# Mutating a minibinder against ubiquitin ligase sinat5

The target is ubiquitin ligase sinat5 from Gammaproteobacteria, possibly a single domain of it.

Target sequence: MAYQITCPSCQQEGLDPRFATTTCVHCAKQFNLVAYCPTCHAELERLQACGAVDYFCNSCNSMISKRQAEYKLTPV

Starting binder: SLMRRMVERFERLFVVPLRRHARRFFEEGRPEERGPVLAIAAQGLSAGRSLLNAINASNLSAAEKKELKHRVKMDMHFMFTIYQGAAAQ

The two are predicted to dock like this:
């Protein structure tokens, strides 16, 4: 099952963190999403290959999973 | 350059054999391949982290560093994805 994060508008899990701009599947509210490293708090780089998206911390030189990343959402 | 040869060696040591073992495990359904898949991917991710540090410390141009780091990151993303898939089994 694809990982989804909680929408701050409707409080349901409905935001896909693979996209920098993501729309809640339940309430259609749109957000800009920025991911941060849980260890050093640096902004993460999205790496994409063949539909797979995960994060990379350029400070730690480490792959960061979507479940491990810390997210900040701001309304569009 | 020396760094490019190190990246190519990294790929031969980890990416190539990981692709082979991953095919055997995921596509051909050989459960004995799970251990090799996890081990090679984990070792490759650790080696990739060290290689990125070496690229950063090198005297290459900023453009060549960016090119080689991107290549290594894509290799690490592949290995990470394979590791996660095998670990979930």
């Amino acid at each position: 099952m694809a990982y989804q994060i909680t929408c701050p508008s409707c409080q349901q899990e409905g935001l896909d963190p693979r996209f920098a701009t993501t729309t809640c599947v339940h309430c259609a509210k749109q957000f800009n999403l920025v991911a941060y490293c849980p260890t050093c708090h640096a902004e993460l780089e999205r790496l994409q290959a063949c539909g797979a998206v995960d994060y990379f911390c350029n400070s730690c030189n480490s792959m960061i999973s979507k479940r491990q990343a810390e997210y900040k959402l701001t309304p569009v | 350059s020396l760094m490019r040869r190190m990246v190519e060696r990294f790929e031969r040591l980890f990416v190539v054999p990981l692709r082979r073992h991953a095919r055997r495990f995921f596509e051909e359904g050989r459960p004995e391949e799970r251990g090799p898949v996890l081990a090679i991917a984990a070792q490759g991710l650790s080696a990739g982290r060290s290689l990125l540090n070496a690229i950063n410390a090198s005297n290459l141009s900023a453009a060549e560093k960016k090119e080689l780091k991107h290549r290594v990151k894509m290799d690490m993303h592949f290995m990470f994805t394979i590791y996660q898939g095998a670990a979930a089994q």

All structures and binding outcomes here are computed predictions, with nothing measured at the bench.

## 1. N53T/K73F

N53T/K73F appears highly detrimental to predicted binding. In the starting design, our current lead, binder N53 hydrogen-bonds to target N61. Binder K73 forms a salt bridge with the target's E45, lies against its F56 and hydrogen-bonds to its N58. Phenylalanine can make neither of lysine's polar interactions, which may help explain why the mutant cannot be placed reliably.

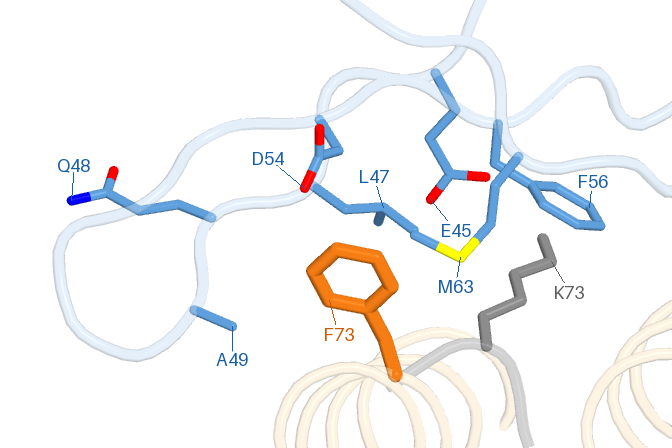
K73F near target E45, L47 and F56, with the old side chain gray, the new one orange and target residues blue. These views use one predicted model apiece and draw its polar contacts as dashes; the description keeps to bonds found in a majority of the models.

## 2. K73R/H77L

As I read the prediction, K73R/H77L is a loss for binding. Arginine keeps the lysine's partners. Leucine retains the histidine's contacts with target L47, Q48, A49 and M63, but gives up target A52, V53 and D54, including a hydrogen bond to the aspartate. New contacts from binder M76 to target M63 and binder Q84 to target D54 apparently do not compensate.

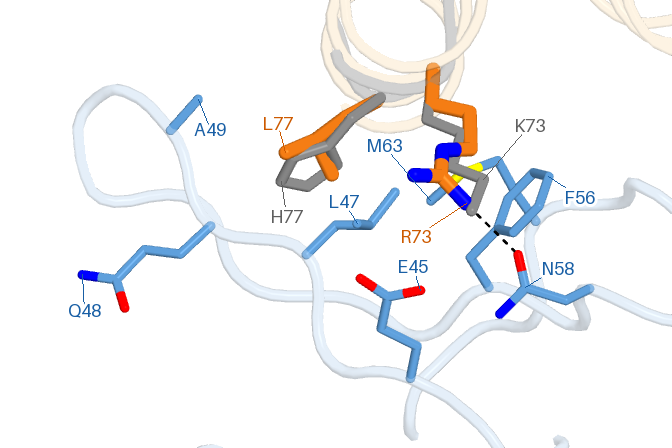
K73R/H77L among target E45, L47, F56 and M63.

## 3. K73R/H77R

For modelled binding, K73R/H77R is very harmful, leaving no dependable binding mode. Binder H77 occupies a largely nonpolar patch around target L47, A49 and M63, where a long, charged arginine may fit poorly despite the nearby target D54.

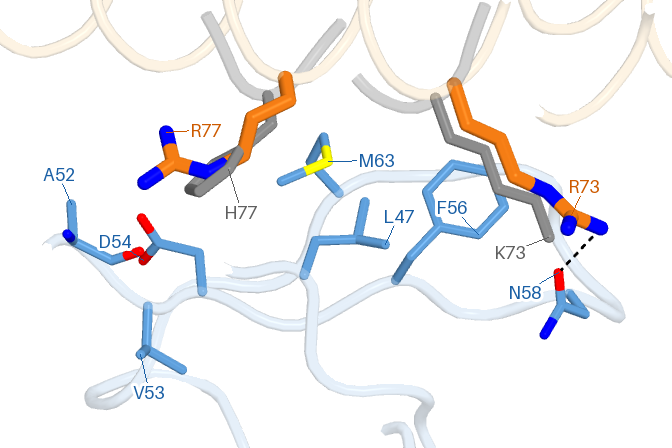
K73R/H77R beside target L47, D54, F56 and M63.

## 4. L52F/F80W

The computed result for L52F/F80W is weaker binding. Binder residue 52 still meets target F56 and N61, and binder residue 80 still rests on target D54, M63 and S65. Both side chains grow, but their unchanged partners do not explain the loss.

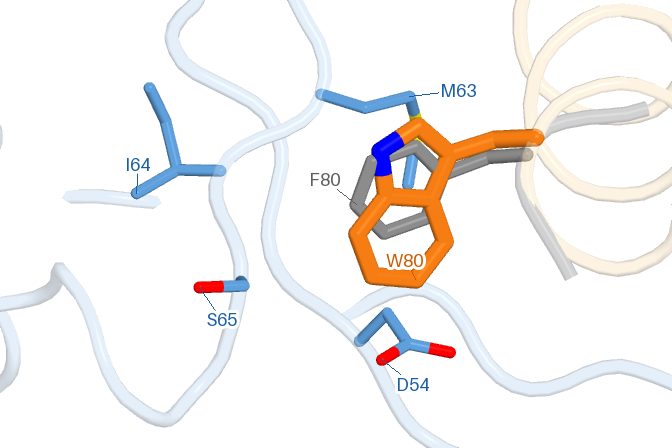
F80W against target D54, M63, I64 and S65.

## 5. R49L/L52K

After R49L/L52K, the binder is expected to show a large loss in affinity relative to the current lead. Both original residues lean on target N61, and binder L52 also covers target F56. Putting a charge by that ring may be costly, though the mutant's placement is too uncertain to tell.

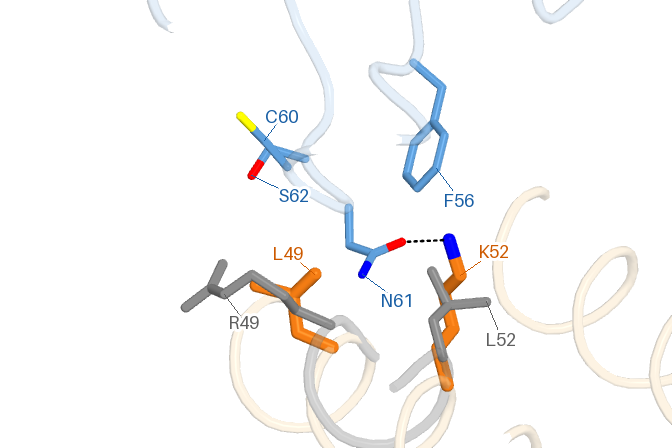
R49L/L52K near target F56, C60, N61 and S62.

## 6. K73R/M76K

The K73R/M76K substitution sharply reduces predicted affinity, and no convincing complex emerges. Binder M76 normally sits against target F56. I suspect that lysine is a poor replacement for this hydrophobic contact, especially with another positive charge one helical turn away.

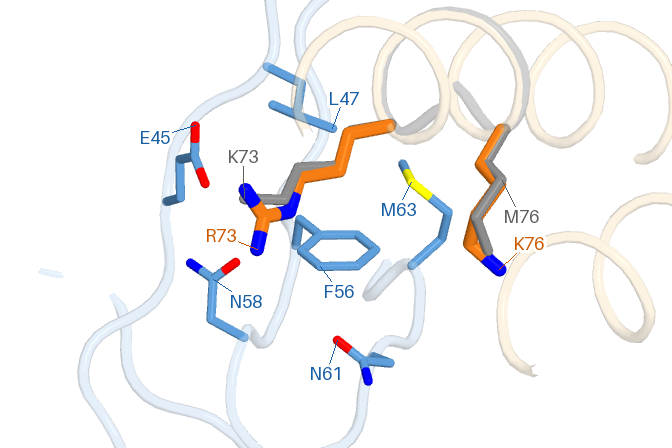
K73R/M76K superposed on the current lead's pose, near target E45, F56 and M63.

## 7. R49Y/K73R

R49Y/K73R appears strongly detrimental to modelled binding. Tyrosine puts a rigid ring where binder R49 meets target N61, while arginine enlarges the charged group facing target E45. With no trustworthy docking, I cannot separate their effects.

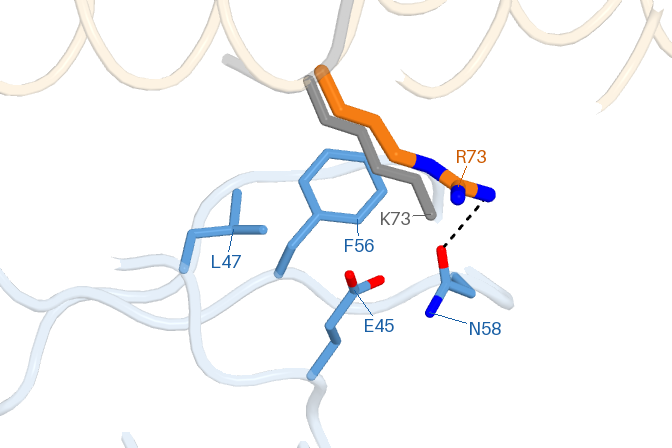
K73R with target E45, L47, F56 and N58.

## 8. M76R/F80L

The way I see it, M76R/F80L is a major loss for predicted binding, and the binder sits differently. Its residue 76 trades target F56 for a salt bridge with target E45, while its residue 80 moves from target D54, M63 and S65 to target L47, A49 and M63. An added ion pair seems a poor exchange for the original packing.

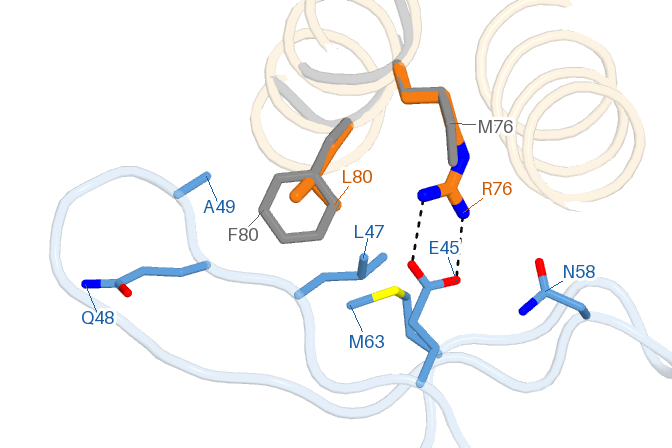
M76R/F80L near target E45, L47, A49 and M63, with the old binder superposed on the new pose.

## 9. N53Q/K73T

For predicted binding, N53Q/K73T is severely harmful, and the complex is poorly defined. Glutamine lengthens the amide that bonded to target N61. Threonine is short and uncharged, so it probably cannot replace lysine's reach to target E45 and N58.

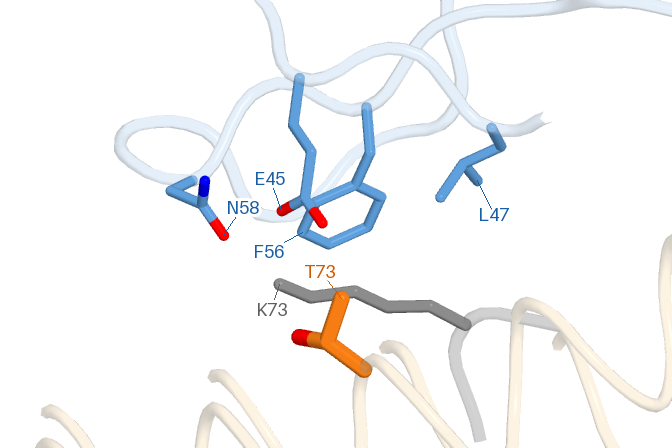
K73T facing target E45, L47, F56 and N58.

## 10. R49D/K73Y

The computation for R49D/K73Y gives much weaker binding, with no settled orientation. Aspartate reverses the charge beside target N61, and tyrosine removes the positive partner of target E45. Either could be responsible.

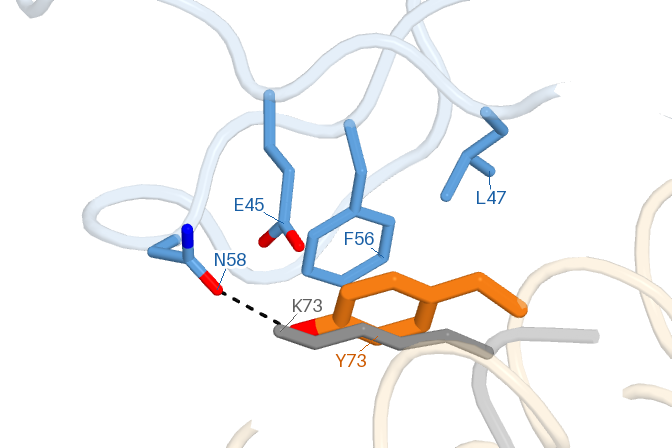
K73Y beside target E45, L47, F56 and N58.

## 11. L45F/M76E

After L45F/M76E, predicted affinity falls far below that of the current lead, still the starting design. Binder L45 only grazes target M63, whereas binder M76 covers target F56. A carboxylate by that ring seems unfavorable, but the added phenylalanine could also contribute, and the mutant gives no reliable geometry to inspect.

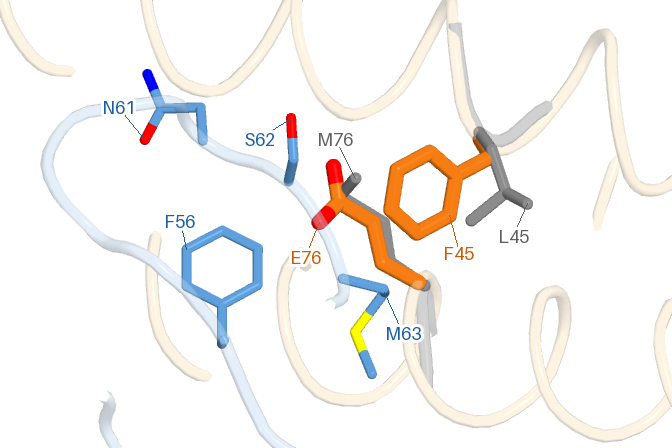
L45F/M76E overlaid on the current lead's pose, near target F56, N61, S62 and M63.

## 12. L52I/N53Q

The L52I/N53Q substitution enhances predicted affinity, and this mutant becomes the current lead. Isoleucine keeps target N61 but leaves target F56, and glutamine merely brushes target N61 where asparagine made a hydrogen bond. Meanwhile, binder M76 gains target M63. The local contacts do not explain the improvement, though the neighboring helix may settle better.

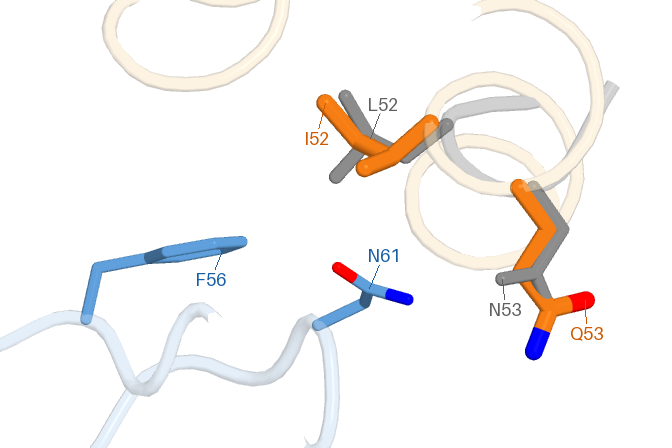
L52I/N53Q next to target F56 and N61.

## 13. K73I/H77Y

K73I/H77Y appears very damaging to computed binding. Isoleucine touches target L47 and F56 but loses lysine's polar links to target E45 and N58. Tyrosine keeps much of the histidine's packing and hydrogen-bonds to both the side chain and backbone of target D54. That is apparently too little compensation, as binder M76 also loses target M63 and binder F80 loses target I64.

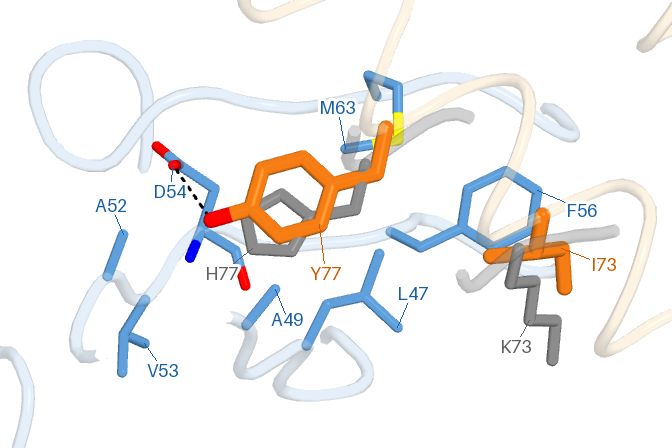
K73I/H77Y among target L47, D54, F56 and M63.

## 14. H70Q/H77G

I read H70Q/H77G as a gain for predicted binding, and both mutations carry forward. Binder Q70 skims target E45 and L47, where histidine had no steady partner. Glycine gives up the packing of binder H77 and its hydrogen bond to target D54. However, binder F78 and T81 now reach target C50, and binder I52 regains target F56. Removing the ring at binder position 77 may let the helix settle differently, though neither mutation is tested alone.

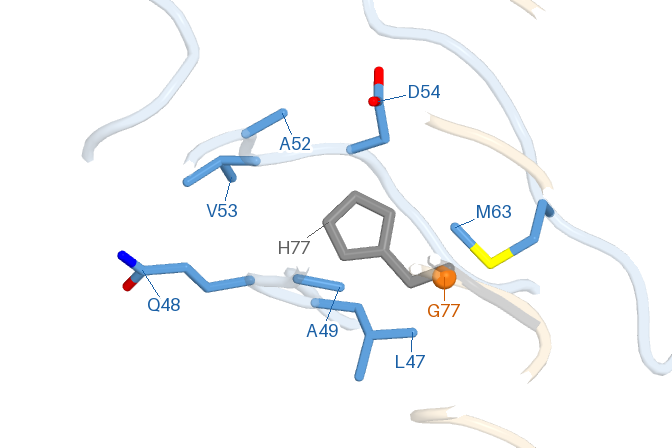
H77G over target L47, A49, D54 and M63.

## 15. Q53F/G77K

For modelled binding, Q53F/G77K is harmful. Phenylalanine, like glutamine, hardly reaches target N61. Lysine fills the space beside target L47, V53 and M63 and forms a salt bridge with target D54, but binder F78 and T81 lose target C50, and the threonine also loses target A52. Burying the charge may cost more than the ion pair returns.

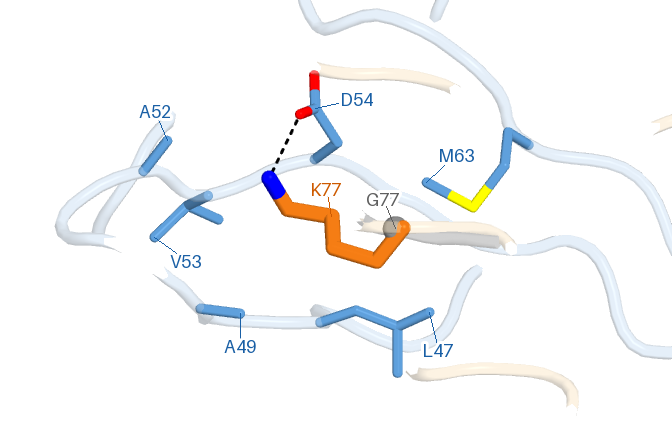
G77K among target L47, V53, D54 and M63.

## 16. L45M/K73E

L45M/K73E is computed to bind far more weakly, without a credible docked arrangement. Methionine is a conservative change at the edge of target M63. The likelier culprit is glutamate, which would replace the salt bridge to target E45 with repulsion.

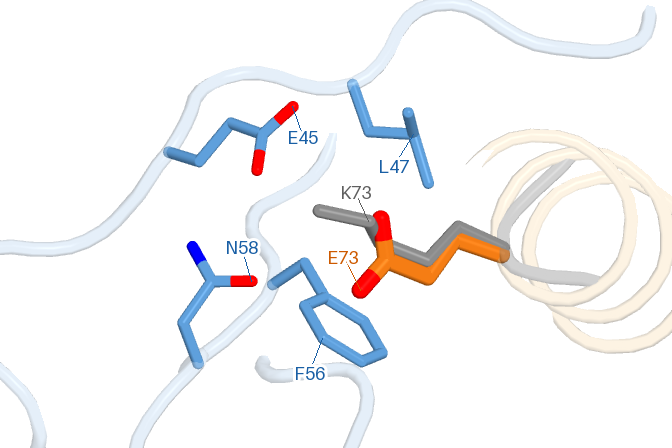
K73E superposed on the current lead's pose, facing target E45, L47, F56 and N58.

## 17. Q53D/M76I

After Q53D/M76I, the binder is expected to have much less affinity than the current lead. Aspartate gains a hydrogen bond to target N61, and isoleucine keeps methionine's partners, target F56 and M63. Yet binder I52 loses target F56 and binder F80 loses target I64. The branched side chain may disturb nearby packing, but these small shifts hardly explain so large a drop.

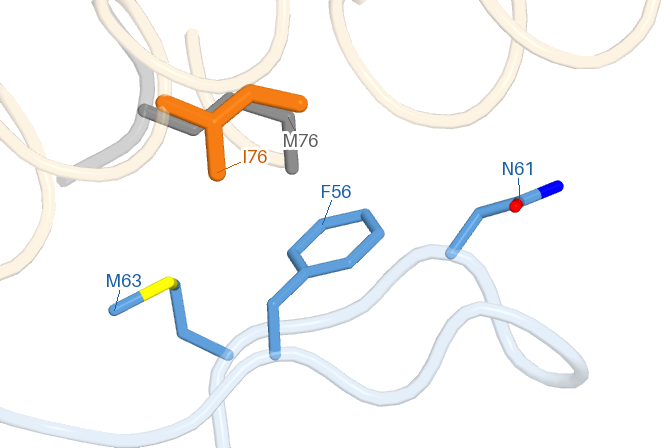
M76I against target F56, N61 and M63.

## 18. L45W/F80L

The L45W/F80L substitution greatly reduces predicted affinity and leaves the binder's position unresolved. Binder F80 spans target D54, M63, I64 and S65, a surface leucine probably covers less well. Tryptophan may also crowd the edge where binder L45 just reaches target M63.

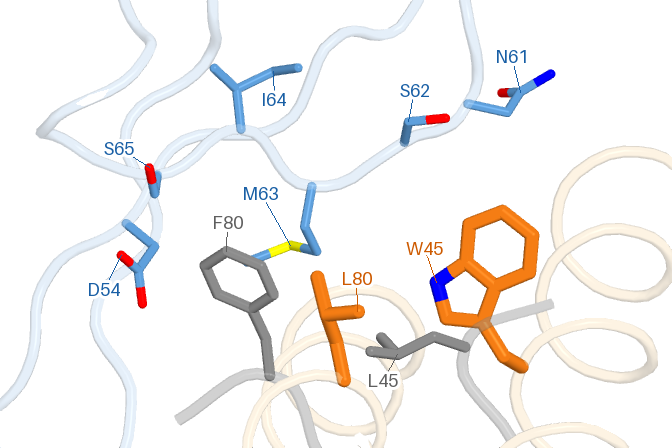
L45W/F80L near target D54, M63, I64 and S65.

## 19. R49Q/G77L

R49Q/G77L appears beneficial to predicted binding and gives the new lead. Glutamine keeps arginine's contact with target N61 and adds hydrogen bonds to target S62 and the backbone of target C60. Leucine nestles against target L47, Q48, A49 and M63, where glycine offered little. Binder Q84 also bonds to target D54, although the contacts with target C50 disappear and binder I52 leaves target F56. The same leucine accompanied a loss in mutant 2, but there it replaced histidine and came with K73R, so context probably matters.

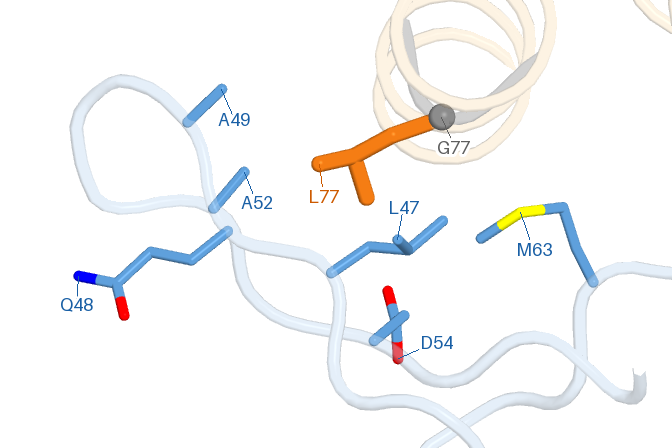
G77L against target L47, Q48, A49 and M63.

## The resulting design

The best design carries R49Q/L52I/N53Q/H70Q/H77L. It is predicted to bind far better than the start, with a confidently modelled interface.

Final binder: SLMRRMVERFERLFVVPLRRHARRFFEEGRPEERGPVLAIAAQGLSAGQSLIQAINASNLSAAEKKELKQRVKMDMLFMFTIYQGAAAQ

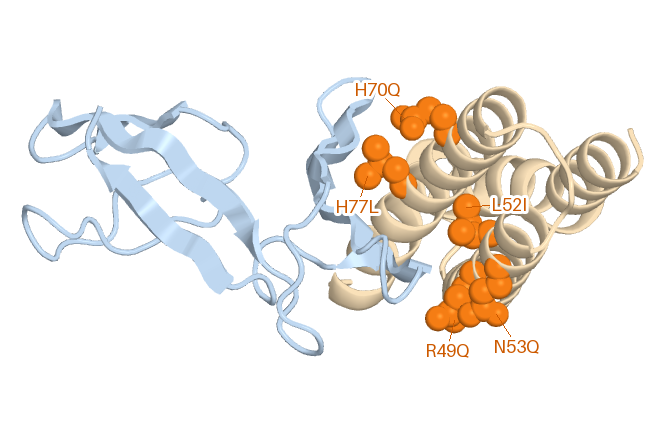
The final complex, with the target pale blue, the binder pale orange and side chains that differ from the start as orange spheres.

## What this target wants

The predictions favor a binder whose third helix lays hydrophobic side chains across the target's strands, with polar contacts around them. Since the mutations come in pairs, individual preferences remain inferences.

On that helix, they favor lysine at 73, which engages target E45, L47, F56 and N58. Every mutant replacing it fares worse, even with arginine. The same holds for binder M76, on target F56 and M63, and binder F80, across target D54, M63, I64 and S65. Binder position 77 accepts glycine or leucine in the right context, whereas arginine, lysine and tyrosine accompany losses. Binder M74, T81 and Q84 complete this face, meeting target L47, A52 and D54 respectively.

On the binder's second helix, the predictions favor glutamine at 49 for hydrogen bonds to target C60 and S62, with isoleucine at 52 and glutamine at 53. They argue against charge at binder position 76, aromatic bulk at binder positions 45 and 52, and giving up hydrophobic packing for an extra salt bridge.